The starting design is an antibody Fv that sits against a largely helical face of a bacterial DUF1858 domain-containing protein.

Target sequence: MKIQKEMILLDIVEKYPETEDVFHMYDEVAGVCILCSNLFDSLEVVANKYDLDLEKFLQQLNRAIKK

Starting design: VH: EVQLVESGGGLVQPGGSLRLSCAASGFTLSDYYMNWVRQAPGKGLEWVGEILSYAALGTTHYAESVKGRFTISRDDSKNSLYLQMNSLKTEDTAVYYCARRDYRIRLKSDENYYKDPWGQGTTVTVSS VL: DIVMTQTPLSLSVTPGQPASISCKSSQSLVDFRGRNLLNWVLQKPGQSPQRLIYEASNRDSGVPDRFSGSGSGTDFTLKISRVEAEDVGVYYCMQSLMGLTFGQGTKLEIK

The two are predicted to dock like this:
Amino acid sequence: MKIQKEMILLDIVEKYPETEDVFHMYDEVAGVCILCSNLFDSLEVVANKYDLDLEKFLQQLNRAIKK
Amino acid sequence: EVQLVESGGGLVQPGGSLRLSCAASGFTLSDYYMNWVRQAPGKGLEWVGEILSYAALGTTHYAESVKGRFTISRDDSKNSLYLQMNSLKTEDTAVYYCARRDYRIRLKSDENYYKDPWGQGTTVTVSS
Amino acid sequence: DIVMTQTPLSLSVTPGQPASISCKSSQSLVDFRGRNLLNWVLQKPGQSPQRLIYEASNRDSGVPDRFSGSGSGTDFTLKISRVEAEDVGVYYCMQSLMGLTFGQGTKLEIK
Repeated sequence: MKIQKEMILLDIVEKYPETEDVFHMYDEVAGVCILCSNLFDSLEVVANKYDLDLEKFLQQLNRAIKK
Repeated sequence: EVQLVESGGGLVQPGGSLRLSCAASGFTLSDYYMNWVRQAPGKGLEWVGEILSYAALGTTHYAESVKGRFTISRDDSKNSLYLQMNSLKTEDTAVYYCARRDYRIRLKSDENYYKDPWGQGTTVTVSS
Repeated sequence: DIVMTQTPLSLSVTPGQPASISCKSSQSLVDFRGRNLLNWVLQKPGQSPQRLIYEASNRDSGVPDRFSGSGSGTDFTLKISRVEAEDVGVYYCMQSLMGLTFGQGTKLEIK
């Protein structure tokens, strides 16, 4: 997998702009704009903070960037 | 030219079901976040729910007042958005609009981003 | 959830005079790219809503320049420099950062 749990949100969306829509899938569940509030956090921190399924989140992000 | 046309409204009894349609033209519906918005007689605009783009896997979100009763879907081959309304209540009486929202942050050059494509609405009356 | 508060809820304006509508949000409407995701929507009598202003201050195509939007973050204003008879209707502010949420509406009438 190219996207891993330790990666920072800013680095992910800059390298893979198509992932922005995947983050928005979770905004309503989180009650915030995740990219607005957590841009400098890792995926792992974000998943823990909002009680998200990290494995599912990683799968969705990596599927969005398929070559 | 971007257009949205709602249909399927009508008179239905409480507890009944109704399916609304929204036909889109001039843009690819699955590239955008699409919304249902309603307006009860003499009242303001109220968000009903949203379906996200294909890139967001068509994820749906609903207002608490309709969650569990309403379902948003789309048919990409027909470029159409749907609202399935079950267990209808008198407070669901309203004009229903479909509306486009693009929350894709990666592009600034999409000319359709700056258009205001509200539909004309379709009326749902829930009454005995 | 983002709560949108409009003031005033009703305006009665002599033709040719200015009008001003305020909108406040319960949280910042600035996205991570620095855009203010606040819109102004007009519903004329018997018509569907139509967007006038997007991203706080940009007029949609065909909107007269007597309409101007301003503000950022949580505080936004719509101004009409000289109200005309065709401007009657209900004005809504609407956020588009997280779903859609509307203000209560401001009914504009001609005196």

Every structure and outcome here is computed, and none comes from an experiment. Numbering runs sequentially along each chain. Binder residues are marked heavy or light, and all others belong to the target.

Heavy Tyr33 hydrogen-bonds to Asp21 and rests against His24, while CDR-H2 gathers around Met25. Light Phe32 covers Glu20, Leu35 and Leu39, and light Arg33 forms a salt bridge with Glu20. Light Leu97 and light Met98 lie along the stretch from Asp27 to Cys36. Each mutant is made from, and compared with, the incumbent: the best design so far.

Problem: What does heavy L57V, in CDR-H2, do?

Solution: It is predicted to be neutral, so the starting design stays. The shorter valine no longer reaches Met25, which suggests that this contact contributes little.

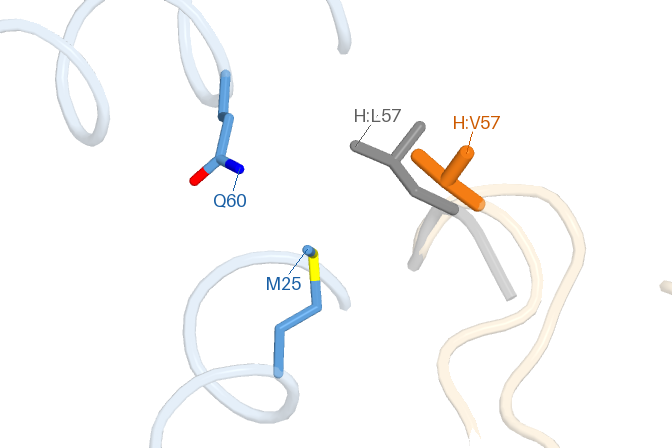
Heavy L57V is shown near target Met25 and Gln60, with the old side chain gray, the new one orange and target residues blue. Here and below, any dashes link polar atoms that lie close in one sampled model; the text follows the consensus of the predictions, so the two can differ.

Problem: How does heavy L52F/Y103R fare?

Solution: The predicted effect is negative. In CDR-H2, phenylalanine keeps the leucine's contact with Met25 and adds His24. In CDR-H3, arginine gives up the tyrosine's packing against His24 and only grazes Asp21. Either swap could be responsible.

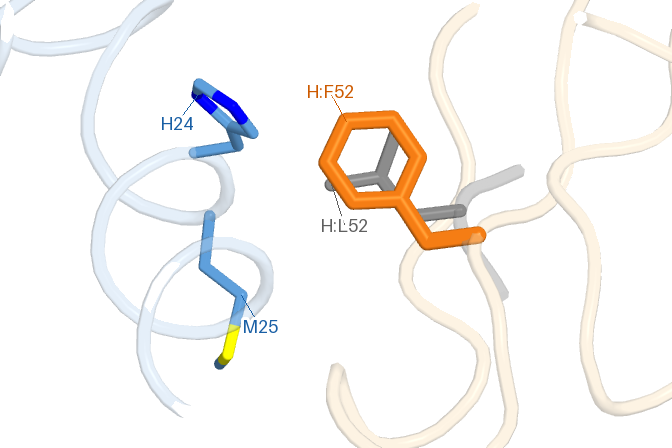
Heavy L52F is shown with target His24 and Met25.

Problem: What happens when two aromatics become valine, in heavy Y103V/light F32V?

Solution: This mutant is predicted to be deleterious. Heavy Val103 loses touch with His24, and light Val32, in CDR-L1, keeps Leu35 and Leu39 but loses Glu20. Valine probably lacks the reach of a ring at one or both sites.

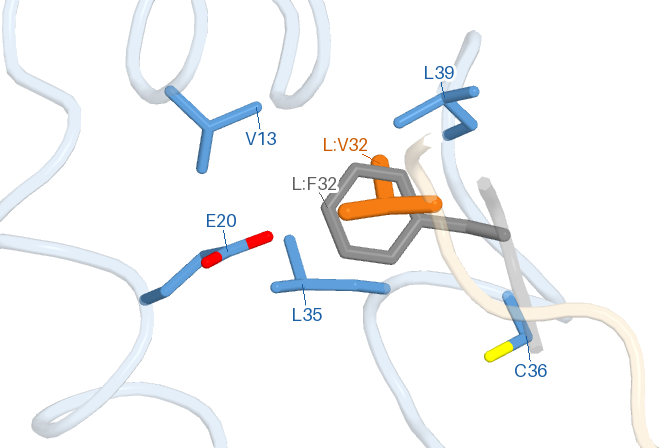
Light F32V is shown among target Val13, Glu20, Leu35, Cys36 and Leu39.

Problem: What is the effect of light L97Y, in CDR-L3?

Solution: The predicted effect is strongly negative. Leucine lies snugly against Cys33 and Cys36, whereas tyrosine merely brushes them and His24. Neighbouring light Met98 also loses Cys33, so the long, flat ring may unsettle the way this loop sits.

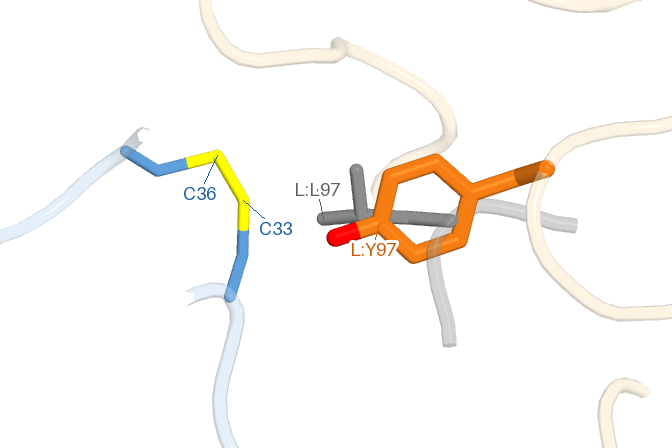
Light L97Y is shown beside target Cys33 and Cys36.

Problem: How does heavy A55L/light F32Y compare with the incumbent?

Solution: It is predicted to be beneficial, and both swaps carry forward. Heavy Leu55, in CDR-H2, adds Glu18 to the alanine's contact with Asp21. Light Tyr32 keeps all the phenylalanine's partners and also reaches Val13. Each covers more of the target, and their contributions cannot be separated.

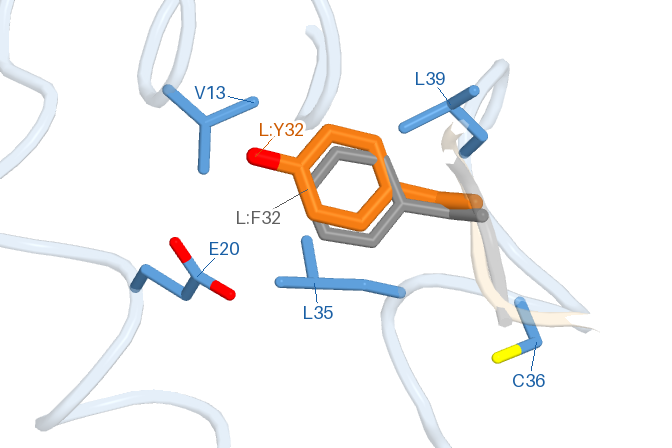
Light F32Y is shown among target Val13, Glu20, Leu35, Cys36 and Leu39.

Problem: What follows from heavy Y33Q/R104G?

Solution: The pair is predicted to be severely deleterious. In the incumbent, heavy Tyr33 of CDR-H1 lies against Asp21 and His24, and heavy Arg104 of CDR-H3 forms a salt bridge with Asp21. Neither replacement holds a steady contact, and heavy Leu55 loses Asp21 too. Stripping partners from this aspartate is a likely cause.

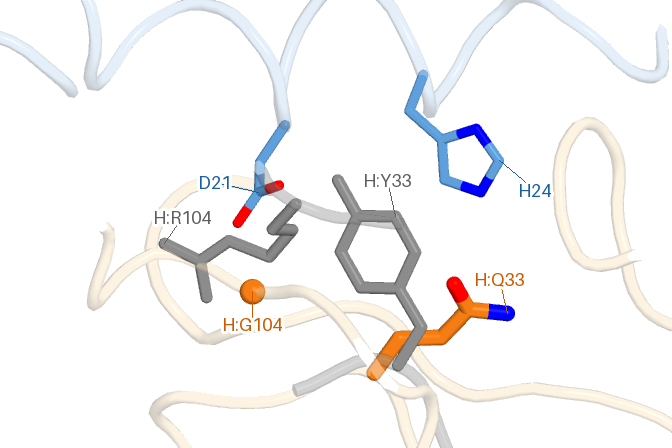
Heavy Y33Q/R104G is shown with target Asp21 and His24.

Problem: What does heavy S53Y/L55H do in CDR-H2?

Solution: Its predicted effect is strongly negative. Heavy Ser53 hydrogen-bonds to Asp21 in the incumbent, and heavy Leu55 touches Glu18 and Asp21. The mutant cannot be placed reliably on the target, so its contacts are unknown. A ring in place of the small serine may crowd the site.

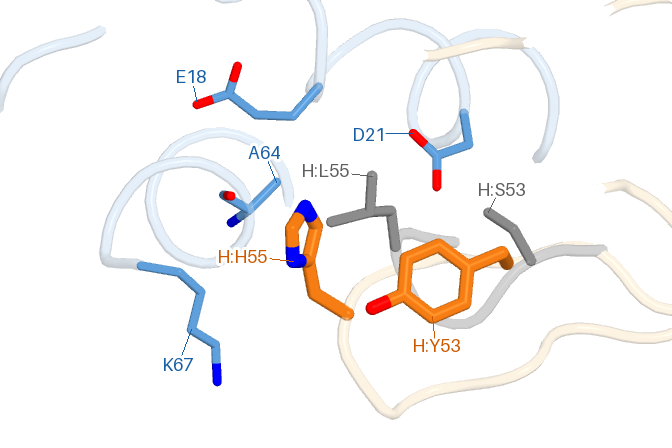
Heavy S53Y/L55H is shown with target Glu18, Asp21, Ala64 and Lys67.

Problem: How does the design respond to heavy Y33S/R106H?

Solution: These swaps are predicted to be deleterious together. Serine loses the tyrosine's contacts with Asp21 and His24. In CDR-H3, heavy Arg106 touches Glu18 and pairs with the charge of Asp21, while histidine only skims Pro17. Being shorter and mostly uncharged, histidine is probably a poor substitute beside an acid.

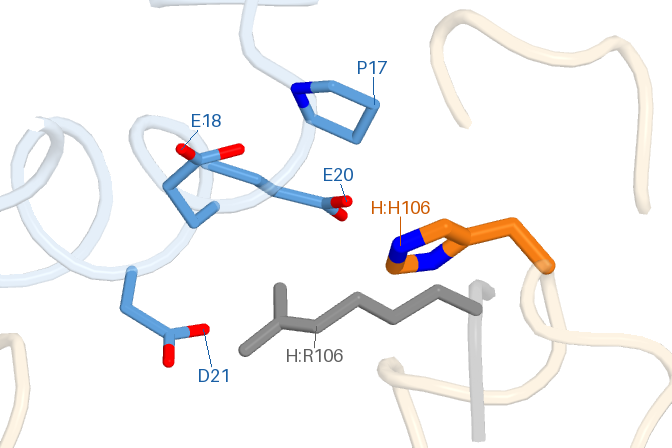
Heavy R106H is shown near target Pro17, Glu18, Glu20 and Asp21.

Problem: What comes of light G99K, in CDR-L3?

Solution: The predicted effect is positive, and this mutant becomes the incumbent. Glycine makes no lasting contact, but lysine lies against Glu28 and forms a salt bridge with it. Acidic light Asp1 is near Glu28, as heavy Glu50 now is, so a positive charge plausibly suits this spot especially well.

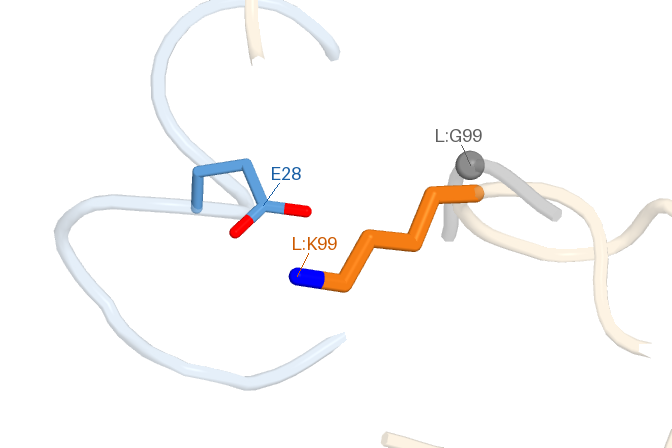
Light G99K is shown beside target Glu28.

Problem: What happens with two prolines, heavy Y33P/light D31P?

Solution: The mutant is predicted to be highly deleterious. Light Pro31 turns the aspartate's faint contact with Cys36 into a firmer one, but heavy Pro33 loses Asp21 and His24. Heavy Arg106 also loses its salt bridge, and light Tyr32 its packing against Val13 and Glu20. Proline restricts the backbone, so one or both CDR1 loops may be reshaped.

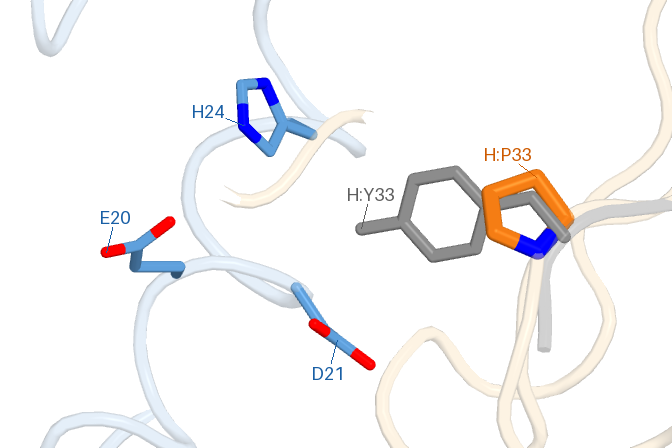
Heavy Y33P is shown with target Glu20, Asp21 and His24.

Problem: What does removing a CDR-H3 charge with heavy D102Q do?

Solution: The swap is predicted to be neutral and is not kept. Neither side chain holds a contact with the target, which probably explains the indifference.

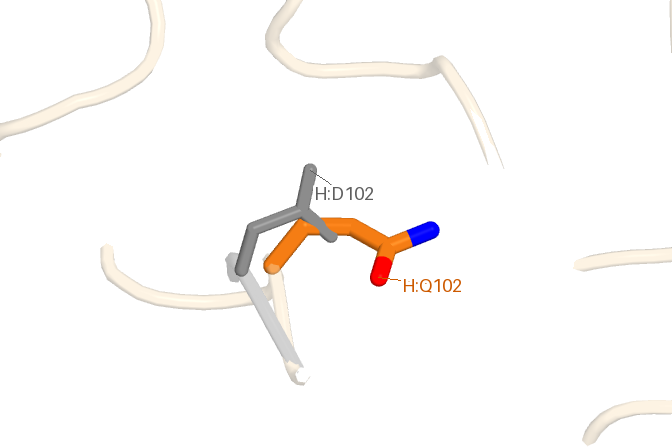
Heavy D102Q is shown with no target residue close enough to draw.

Problem: How does light Y32R fare?

Solution: Here the predicted effect is negative. Arginine keeps the contacts with Val13, Glu20, Leu35 and Leu39, and replaces the tyrosine's hydrogen bond to Glu20 with a salt bridge. Those contacts do not explain the decline, though heavy Leu55 loses Ala64 elsewhere. A ring may simply fit this largely nonpolar patch better than a flexible, charged chain.

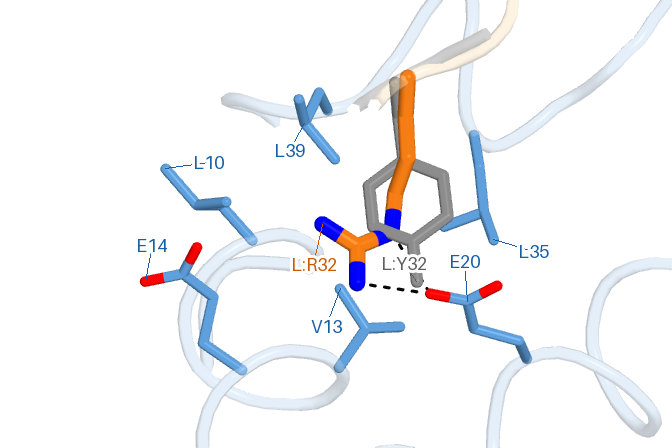
Light Y32R is shown among target Val13, Glu14, Glu20, Leu35 and Leu39.

Problem: What is the effect of light L97W/M98Y?

Solution: This CDR-L3 pair is predicted to be deleterious. Tryptophan adds Leu35 to the leucine's contact with Cys36, while tyrosine keeps the methionine's Asp27 and Cys33 but drops Val32. Light Tyr32 loses Leu35, and light Lys99 no longer packs against Glu28. The rings seem to gain ground at their neighbours' expense.

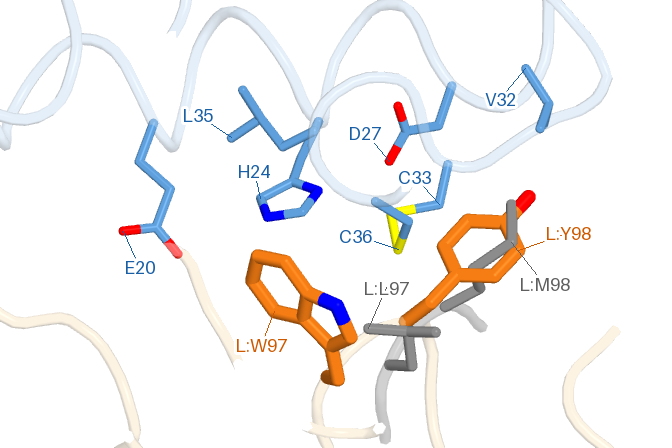
Light L97W/M98Y is shown with target Asp27, Val32, Cys33, Leu35 and Cys36.

Problem: What does heavy L55N/light Y32R do?

Solution: A large negative effect is predicted. Light Arg32 makes the same contacts as it does alone. Heavy Asn55 gains a hydrogen bond to Asp21 but gives up the leucine's contacts with Glu18 and Ala64. The drop exceeds that of light Y32R alone, suggesting that the leucine's packing is worth more than the new bond.

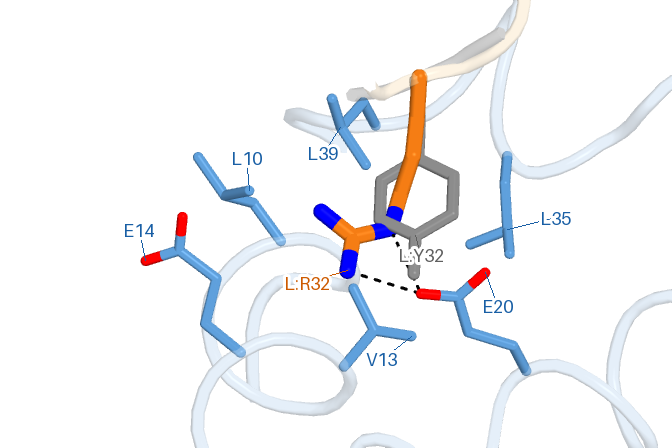
Light Y32R is shown near target Leu10, Val13, Glu14, Glu20, Leu35 and Leu39.

Problem: How do two new CDR-H2 charges, heavy L55D/L57R, affect the design?

Solution: They are predicted to be strongly deleterious. Heavy Asp55 forms a salt bridge with target Lys67, but loses Glu18 and Ala64 and puts an acid beside Asp21. Heavy Arg57 keeps the leucine's contact with Arg63 and adds Met25, yet brings positive charge close to Arg63 and Lys67. Heavy Arg106 also loses its salt bridge. Repulsion at either new charge is a plausible cause.

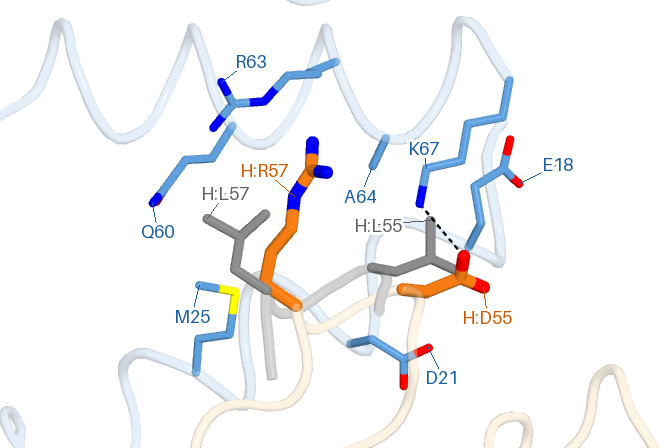
Heavy L55D/L57R is shown with target Glu18, Asp21, Met25, Arg63, Ala64 and Lys67.

Problem: What results from heavy L57E/R104L?

Solution: The predicted effect is positive, and both swaps join the incumbent. Heavy Glu57 forms a salt bridge with Arg63, which leucine only leans against. In CDR-H3, heavy Arg104 by now only grazes Glu20, Asp21 and His24, and its replacement grazes Asp21. The new charge pair is the likelier explanation, although neither swap is tested alone.

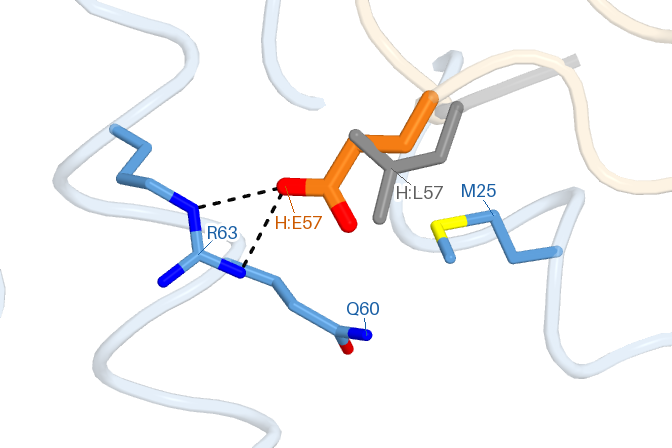
Heavy L57E is shown near target Met25, Gln60 and Arg63.

Problem: How does heavy A56V/light D31A compare?

Solution: The combination is predicted to be deleterious. Heavy Val56 adds Val22 to the alanine's contacts with Asp21 and Met25, and light Ala31 brushes Cys36 as aspartate does. Elsewhere, heavy Leu55 loses Ala64, and light Tyr32 loses both Val13 and its hydrogen bond to Glu20. Each swap may disturb the residue next to it.

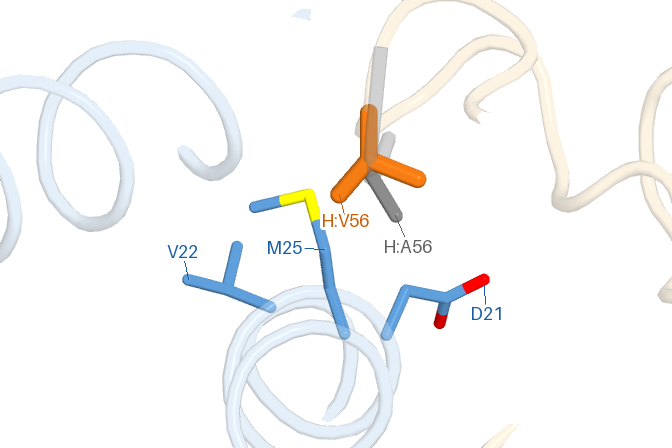
Heavy A56V is shown with target Asp21, Val22 and Met25.

Problem: What happens with heavy Y33N/E57D?

Solution: The mutant is predicted to be neutral, so the incumbent stays. Asparagine loses the tyrosine's hydrogen bond to Asp21 and its packing against Asp21 and His24. Heavy Asp57 keeps the salt bridge with Arg63 and adds another with target Lys67. A gain may be offsetting a loss, but the pair alone cannot establish that.

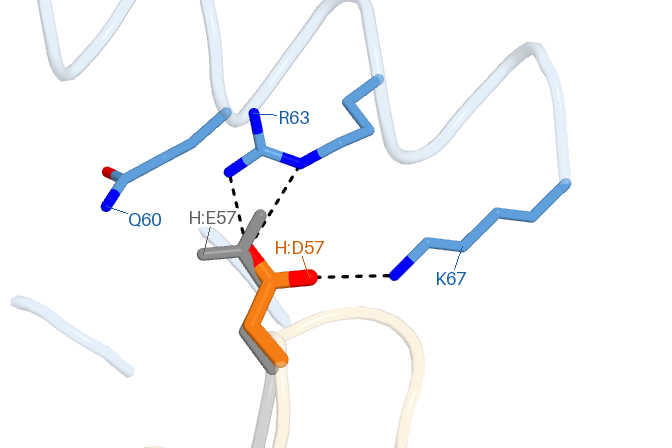
Heavy E57D is shown near target Gln60, Arg63 and Lys67.

The best design overall carries heavy A55L/L57E/R104L and light F32Y/G99K. It is predicted to be far better than the start, and its interface is modelled with confidence.

Final design: VH: EVQLVESGGGLVQPGGSLRLSCAASGFTLSDYYMNWVRQAPGKGLEWVGEILSYLAEGTTHYAESVKGRFTISRDDSKNSLYLQMNSLKTEDTAVYYCARRDYLIRLKSDENYYKDPWGQGTTVTVSS VL: DIVMTQTPLSLSVTPGQPASISCKSSQSLVDYRGRNLLNWVLQKPGQSPQRLIYEASNRDSGVPDRFSGSGSGTDFTLKISRVEAEDVGVYYCMQSLMKLTFGQGTKLEIK

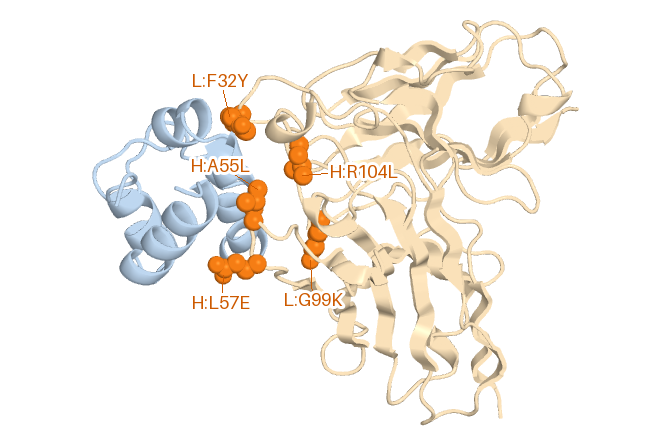
The whole final complex is shown with the target pale blue, the binder pale orange and the side chains that differ from the start as orange spheres.

Against this target, the predictions favor surrounding Asp21 with hydrogen-bond donors and positive charge, supplied by heavy Tyr33, heavy Ser53 and heavy Arg106. Every mutant lacking heavy Tyr33 falls behind except the one with heavy Asp57, though each carries a second swap. Complementary charges are favored on the flanks too: lysine at light 99 for Glu28, and an acid at heavy 57 for Arg63.

For packing, the predictions favor leucine at heavy 55 across Glu18, Asp21 and Ala64, with a small alanine at heavy 56. Light 32 does best with tyrosine, which covers Val13, Leu35 and Leu39 while hydrogen-bonding to Glu20. The patch around Cys33 and Cys36 suits the nonaromatic light Leu97 and light Met98.

The predictions argue against aromatic rings at light 97, arginine at light 32 and short polar side chains at heavy 55. On the evidence of paired swaps, they also discourage prolines at heavy 33 and light 31, and like charges beside Asp21 or Arg63. An added salt bridge or hydrogen bond looks most promising where the surrounding packing stays intact.